# Sequence replacements in a minibinder against metalloproteinase inhibitor 2

Target, metalloproteinase inhibitor 2: MGAAARSLRLALGLLLLATLLRPADACSCSPVHPQQAFCNADVVIRAKAVSEKEVDSGNDIYGNPIKRIQYEIKQIKMFKGPDKDIEFIYTAPSSAVCGVSLDVGGKKEYLIAGKAEGDGKMHITLCDFIVPWDTLSTTQKKSLNHRYQMGCECKITRCPMIPCYISSPDECLWMDWVTEKNINGHQAKFFACIKRSDGSCAWYRGAAPPKQEFLDIEDP

Starting minibinder, 64 residues: QSIIEIIKRQLRYYERELEEYEREGDPENAVMIAFHKEMIEIAKEALRNPELREIWKRQYEAQQ

In silico complex, binder last:
């Protein structure tokens, strides 16, 4: 009874723990530059998550309930989106279906990019640009005000291996992966792709005075 | 558009980007500067070498 029963209970406990600790299926996302994430988003805010709850969001085409996580947020700043503060954001219930987990009830602030749904509801996924505010570079924080929006006329093309090609003058090649093996490299942290006066696009850090037509709010 | 014109466009892109990085004067750009200089030399060699142009052509077509 003792040793055999304890071993069985430990084995069962380890099996149950392994199933509970199984890595969540990764939501597959193509990496994007922060500027491109800003341009793709309908809403970009600085906010903190106050609380969370599971809610019903109607039914799928088979009649099954669609569950979502509703985060109550406190919006600190709106960079892109409607004039009205966002009070709630919505995501899928688990990371296996691209749901986002935010720390609630604390002091942690986030940059949150997402899509607007019908009735103005903001939806977020693991493929959206969502990071703790304090992990952003100073340049990224300043670029959220105007510079990323100015760059939405340009295209940012990821370079996964060399050689990479632009198809048109309005493209910038995002090369952090090939140069640094890190999608959060130099171009992601410090540069925006901005249109020159001749209509072509280039990477600018914000101290590029020959393009005086491009105002950079980083230098007040 | 011919592969030579595509390579020339890419060469001009790297040259203009290198100029922007060098103008910034930031020592943290050293990796990007070195990389763009290498890409310029590779593109110039491809303009001189038909076998290299065929490699660039195949990769360009795979990206379309």
């Amino acid at each position: 009874m003792g040793a055999a029963a304890r071993s069985l209970r430990l084995a069962l406990g380890l099996l149950l723990l392994a199933t509970l600790l199984r890595p969540a299926d990764a939501c597959s996302c193509s990496p994007v530059h922060p500027q491109q994430a800003f341009c793709n988003a309908d809403v970009v805010i600085r906010a903190k998550a106050v609380s969370e709850k599971e809610v019903d969001s109607g039914n799928d085409i088979y009649g099954n309930p669609i569950k979502r996580i509703q985060y109550e947020i406190k919006q600190i700043k709106m960079f892109k989106g409607p004039d009205k503060d966002i009070e709630f954001i919505y995501t899928a219930p688990s990371s296996a279906v691209c749901g986002v987990s935010l720390d609630v009830g604390g002091k942690k602030e986030y940059l949150i990019a997402g899509k607007a749904e019908g009735d103005g509801k903001m939806h977020i996924t693991l493929c959206d640009f969502i990071v703790p505010w304090d992990t952003l570079s100073t340049t990224q924080k300043k670029s959220l005000n105007h510079r990323y929006q100015m760059g939405c006329e340009c295209k940012i093309t990821r370079c996964p291996m060399i050689p990479c090609y632009i198809s048109s003058p309005d493209e910038c090649l995002w090369m952090d992966w090939v140069t640094e093996k890190n999608i959060n490299g130099h171009q992601a942290k410090f540069f925006a792709c901005i249109k020159r006066s001749d209509g072509s696009c280039a990477w600018y850090r914000g101290a590029a005075p020959p393009k005086q037509e491009f105002l950079d709010i980083e230098d007040p | 558009q011919s592969i030579i014109e595509i390579i020339k466009r890419q060469l001009r892109y790297y040259e203009r980007e290198l100029e922007e990085y060098e103008r910034e004067g930031d020592p943290e750009n050293a990796v990007m500067i070195a990389f763009h200089k290498e890409m310029i030399e590779i593109a110039k060699e491809a303009l001189r070498n038909p076998e290299l142009r065929e490699i660039w052509k195949r990769q360009y077509e795979a990206q379309q």

The site lay in the target's C-terminal region. At one end, a loop from I162 to S167 offered exposed backbone and the ring of Y165. The middle was largely hydrophobic, with L173, M175, F191 and W203, while R196, D198 and R205 formed a charged edge. The binder's first helix ran from the loop to that edge, its second lay against target M175 and Q187, and its third covered target P163 and Y165.

All structures and outcomes here were computed rather than measured, with each replacement judged from the predicted interface. Every design was compared with its parent sequence, the best one up to that point.

## Design 1

Q10K+D26N gave a much lower predicted affinity than the starting sequence. Binder Q10 had hydrogen-bonded to the backbone of target C164 and I166 while resting on Y165, and D26, in a binder loop, had paired with target R205. Lysine cannot accept hydrogen bonds as an amide does, and asparagine lacks the charge for a salt bridge. Either could have mattered, but no reliable complex emerged to inspect.

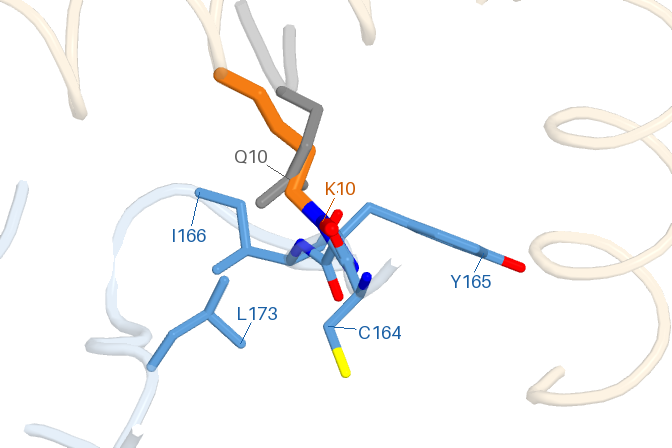
Binder Q10K, with the old side chain in gray, the new one in orange, and target C164, Y165, I166 and L173 in blue. Only one of the repeated predictions is pictured each time, with dashes for its possible hydrogen bonds; some don't hold up in repeat predictions, and the text doesn't count them.

## Design 2

With V31K+I55V+Q59N, predicted affinity was higher, and this became the parent sequence. On helix 3, the shorter N59 kept the packing against target P163 and added a hydrogen bond to Y165. Binder K31 only grazed target T179 and E180, and position 55 made no lasting contact either way. The new hydrogen bond was the most visible explanation, although it was not tested alone.

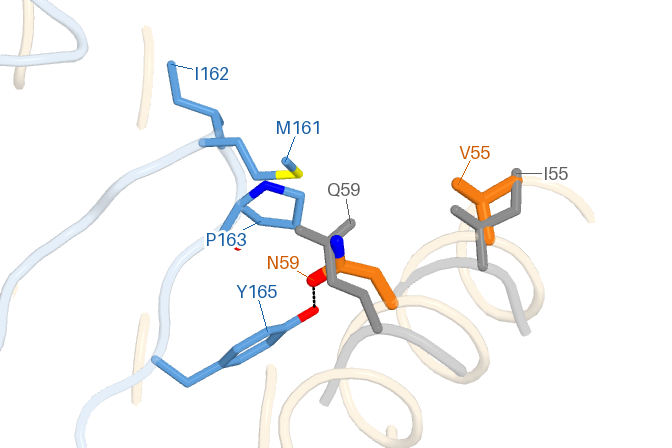
Binder Q59N and I55V, with target M161, I162, P163 and Y165.

## Design 3

R16K+Q63E lowered predicted affinity sharply, leaving the binder's placement uncertain. Binder R16 had lain against target R196, despite their like charges, and formed a salt bridge with D198. Binder Q63 had bonded to the backbone of target P163. Lysine keeps the charge but loses arginine's flat stacking group, while glutamate cannot donate a hydrogen bond to a carbonyl, so both were plausible culprits.

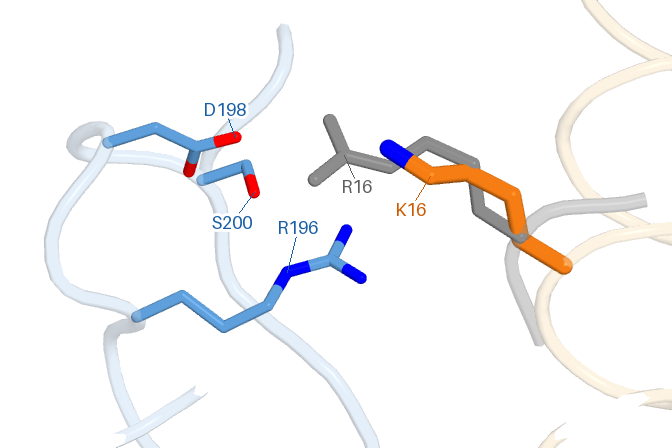
Binder R16K beside target R196, D198 and S200.

## Design 4

Predicted affinity was far lower for E17K+M39E, and no convincing complex formed. Binder E17 had paired with target R196, so lysine would have turned attraction into repulsion. Binder M39 had packed against target I162, where a carboxylate would probably give up water without finding a polar partner.

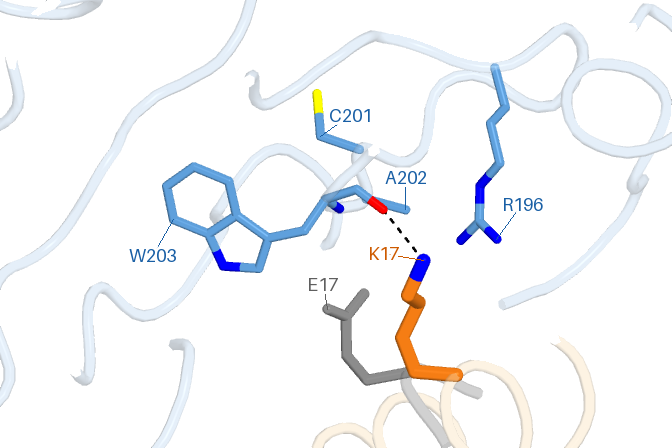
Binder E17K near target R196, C201, A202 and W203.

## Design 5

E20K+Q63K came out much lower in predicted affinity. Binder K20 gained a hydrogen bond to the backbone of target W203, but K63 lost the bond to target P163, keeping only its packing on Y165. Binder I6 and R9 also lost packing against the target loop. New polar contacts from binder Y14 and R16 apparently did not compensate.

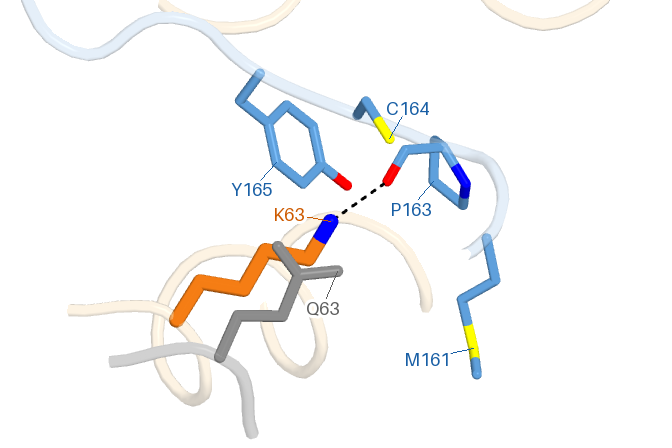
Binder Q63K with target M161, P163, C164 and Y165.

## Design 6

For I6Y+E28K+K31E, predicted affinity was far lower, with no dependable placement. In the parent sequence, I6 touched target Y165, E28 paired with target R205, and K31 lay near target E180. Both charge reversals would have brought like charges together, and tyrosine added bulk beside the loop. Their contributions could not be separated.

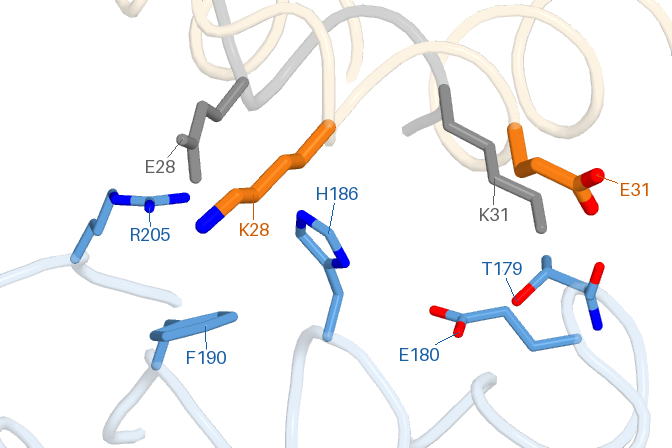
Binder E28K and K31E among target T179, E180, H186, F190 and R205.

## Design 7

E17W+E20Y had lower predicted affinity. Binder W17 traded the salt bridge with target R196 for packing on R196 and A202, and both new rings reached target F214 and I217. The binder shifted, and its R9 lost contact with target I166 and S167. The added aromatic surface seemed not to repay the interactions given up.

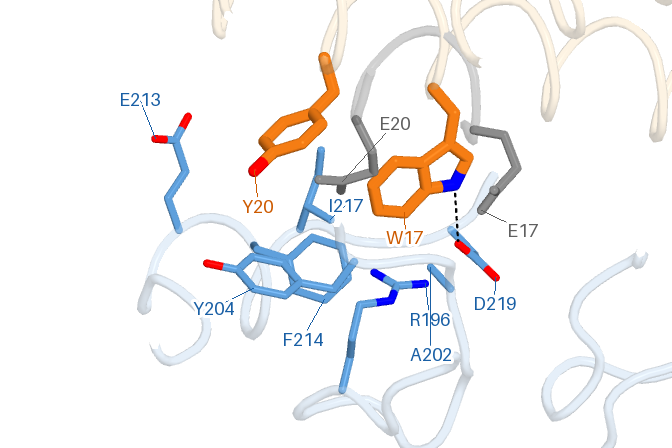
Binder E17W and E20Y with target residues including R196, A202, F214 and I217.

## Design 8

Predicted affinity fell steeply with Q10Y+E17Y, and the binding geometry was unresolved. The replacements removed both the amide that bonded to the backbone of target C164 and I166 and the acid that paired with target R196. A rigid tyrosine ring would probably have struggled to fill either role.

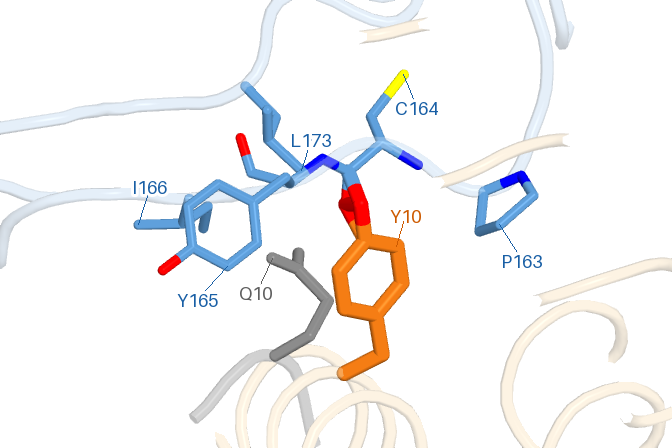
Binder Q10Y beside target P163, C164, Y165, I166 and L173.

## Design 9

M32I+M39Y led to much lower predicted affinity. Binder I32 still touched target Q187. Binder Y39 kept the contact with target I162, added P163 and bonded to the C164 backbone, while binder Q10 lost its own bond to C164. These contacts did not explain so large a drop, though branched or bulky side chains may have fitted less comfortably than flexible methionine.

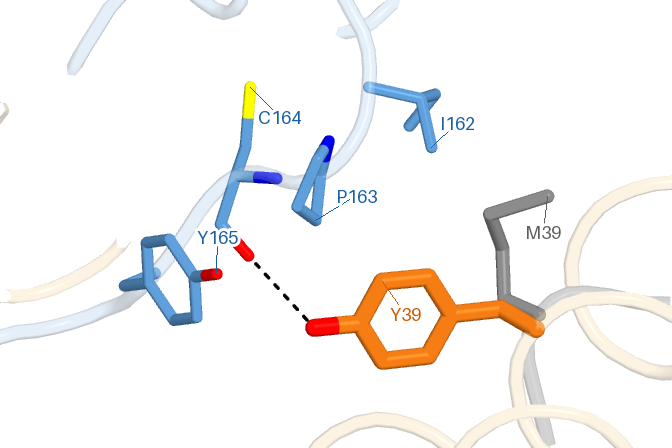
Binder M39Y against target I162, P163, C164 and Y165.

## Design 10

The combination E20D+K31E+F35H lowered predicted affinity. Binder D20 gained a salt bridge to target R196 as E17 lost its own, and E31 put a negative charge near target E180. Binder F35 had covered target I162, M175, V178 and T179, and the smaller, more polar histidine no longer reached V178. Repulsion and poorer hydrophobic coverage could both have contributed.

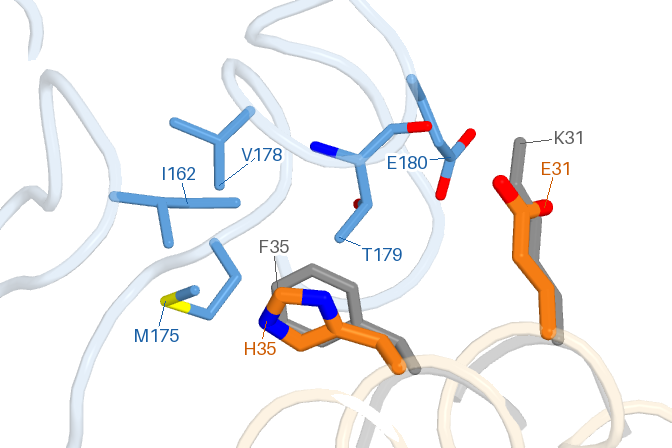
Binder F35H and K31E with target I162, M175, V178, T179 and E180.

## Design 11

With Q10Y+M39L, predicted affinity was much lower and the binder found no well-defined position. Leucine preserved the hydrophobic character facing target I162, whereas tyrosine removed the amide that engaged the target loop's backbone. Taken with designs 1 and 8, this pointed toward a need for binder Q10, although it had always been replaced alongside another residue.

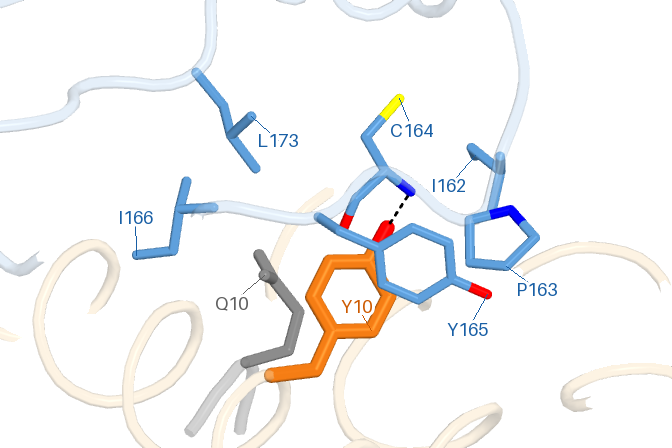
Binder Q10Y with the target loop from I162 to I166 and target L173.

## Design 12

I6P+E20D left predicted affinity about the same, and the parent sequence was retained. Binder P6 still packed on target Y165, and D20 formed a salt bridge with target R196, which E20 had only brushed. Binder E17 gained a hydrogen bond to the target backbone, while Q10 and E24 lost such bonds. The one Q10 lost was to target C164, suggesting that the same loss did not by itself explain design 9.

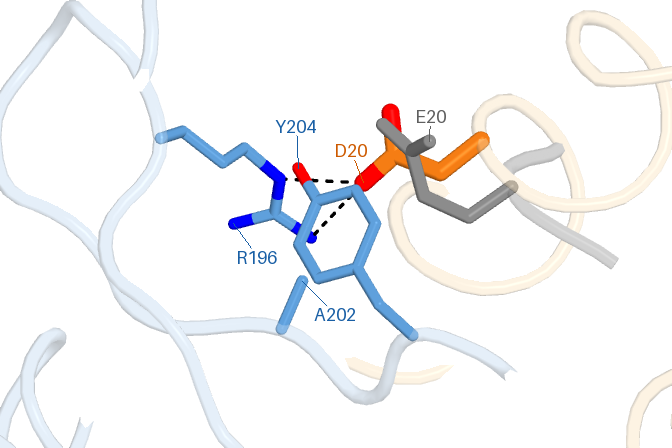
Binder E20D near target R196, A202 and Y204.

## Design 13

M32V+Q63I produced a far lower predicted affinity. The short V32 no longer held contact with target Q187, and I63 stayed against target Y165 but could not bond to the P163 backbone. Both new residues are also beta-branched, which tends to suit helices poorly, so the cost may have involved the fold as well as the interface.

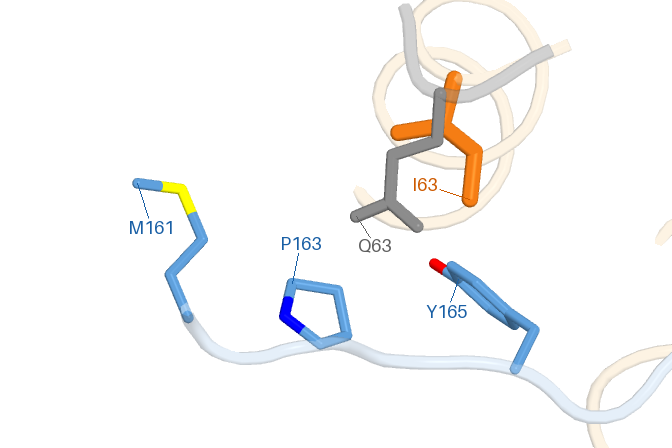
Binder Q63I beside target M161, P163 and Y165.

## Design 14

Predicted affinity was much lower after R16Y+Q63V, with no trustworthy complex. Tyrosine could not reproduce the salt bridge from binder R16 to target D198, nor valine the hydrogen bond from Q63 to target P163. Acidic, basic and hydrophobic replacements of Q63 had now all accompanied large drops, which suggested a preference for glutamine without isolating it.

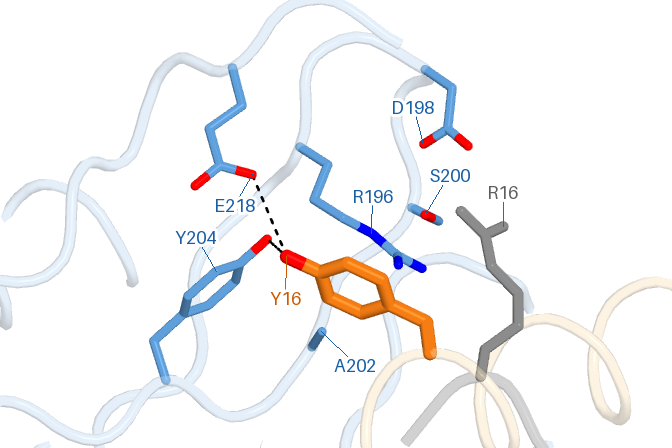
Binder R16Y with target residues including R196, D198, S200 and Y204.

## Design 15

E17W+E28M raised predicted affinity and became the parent sequence. Both replacements gave up salt bridges to target arginines. Binder W17 instead packed on target I166, while M28 lay against target H186, F190 and R205 and bonded through its backbone to H186. The binder shifted: R9 lost its loop contacts, Y14 bonded to the backbone of target C164, and K31 settled against target E180 and H186. Since W17 had accompanied a drop in design 7, methionine's fit against that partly aromatic patch seemed the likelier benefit.

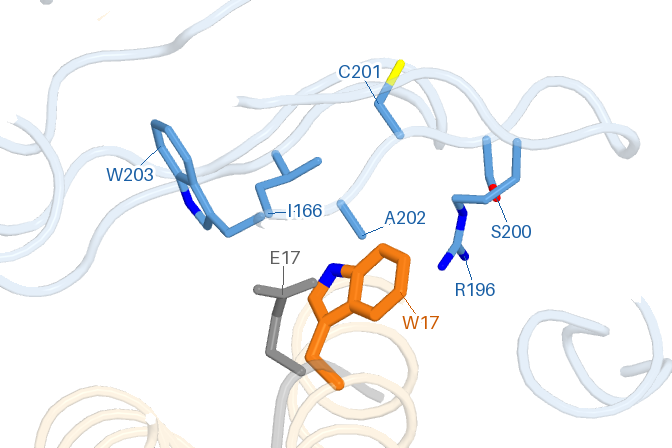
Binder E17W with target residues including I166, R196, A202 and W203.

## Design 16

W17E+K57M gave higher predicted affinity and was carried forward as the parent sequence. The restored E17 paired with target R196, and binder R16 regained its salt bridge to target D198, although some packing on the target loop was lost. Binder K57 had only skimmed target Y165 and M57 made no stable contact, so the recovered charge pairs were the more likely cause. Tryptophan was evidently dispensable, strengthening the case for M28.

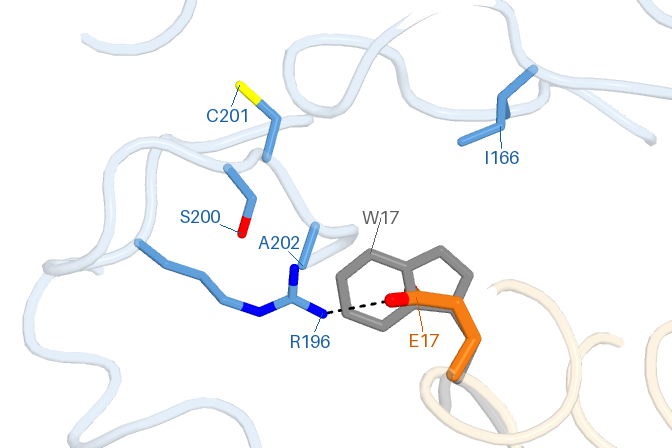
Binder W17E with target I166, R196, S200, C201 and A202.

## Design 17

For M32F+N59D, predicted affinity was lower. Binder M32 had by now settled against target M175, F191 and W203, and phenylalanine exchanged the W203 contact for Q187. Binder D59 gained a hydrogen bond to target Y165, but the backbones of binder W56 and Y60 lost theirs to that residue. Either a poorer hydrophobic fit or the rearrangement around Y165 could have been responsible.

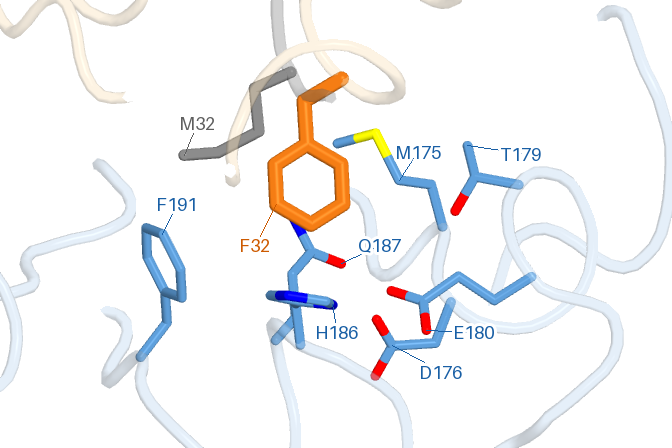
Binder M32F with target residues including M175, H186, Q187 and F191.

## Design 18

Y21F+E38L+I42L made predicted affinity much lower. Binder F21 packed on target F191, where tyrosine had merely grazed W203. However, E38 and I42 had rested on target I162 and P163, respectively, and neither leucine kept its contact. Binder Y14 and F35 also lost contacts with target C164, and M32 with target M175. A looser helix 2 may have outweighed the gains along helix 1.

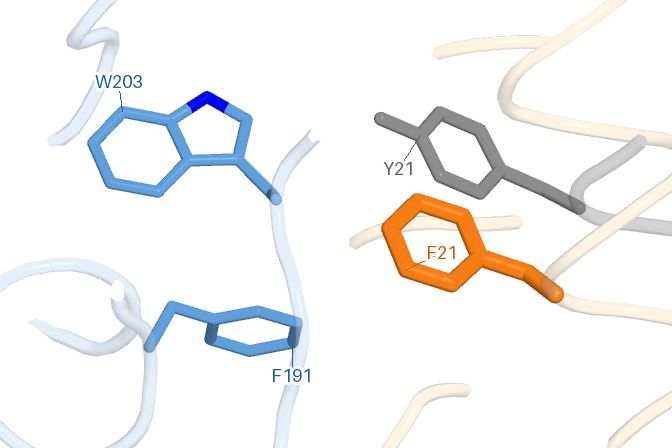
Binder Y21F beside target F191 and W203.

## What the target wants from a binder

The best sequence was design 16, which carried E28M+V31K+I55V+K57M+Q59N and had a much higher predicted affinity than the start.

Final sequence: QSIIEIIKRQLRYYERELEEYEREGDPMNAKMIAFHKEMIEIAKEALRNPELREVWMRNYEAQQ

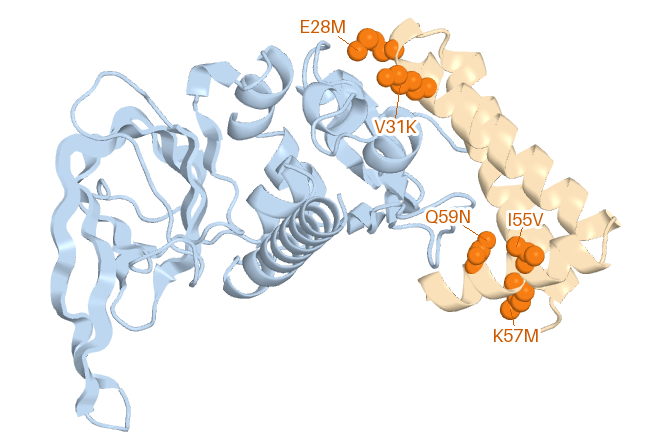
The final complex, with the target in pale blue, the binder in pale orange and side chains that differ from the start as orange spheres.

The predictions favored a binder that enclosed the target loop and engaged its backbone. Binder Q10, W56, N59, Y60 and Q63 surrounded target Y165, while Q10 and Y14 bonded to the backbone of target I166 and C164. Neutral amides appeared to suit binder positions 10, 59 and 63, although N59 and Q63 contributed only packing in the final complex.

Across the middle, they favored flexible hydrophobic side chains, with binder M28 against target H186 and F190, M32 against target M175, F191 and W203, and M39 against target I162 and P163. Binder F35 supplied a nonpolar ring over target M175 and V178, and E38 and I42 extended the packing along the loop. Around the edges, they favored complementary charges: binder R16 with target D198, E17 and E20 with target R196, D26 with target R205, and K31 with target E180.

The predictions argued against reversing those charges, replacing Q10 or Q63, or putting branched or aromatic residues at binder positions 32 and 39. Extra contacts alone did not ensure higher predicted affinity, and the salt bridge at position 28 could be traded for packing. Because every design combined replacements, each of these single-position preferences remains an inference.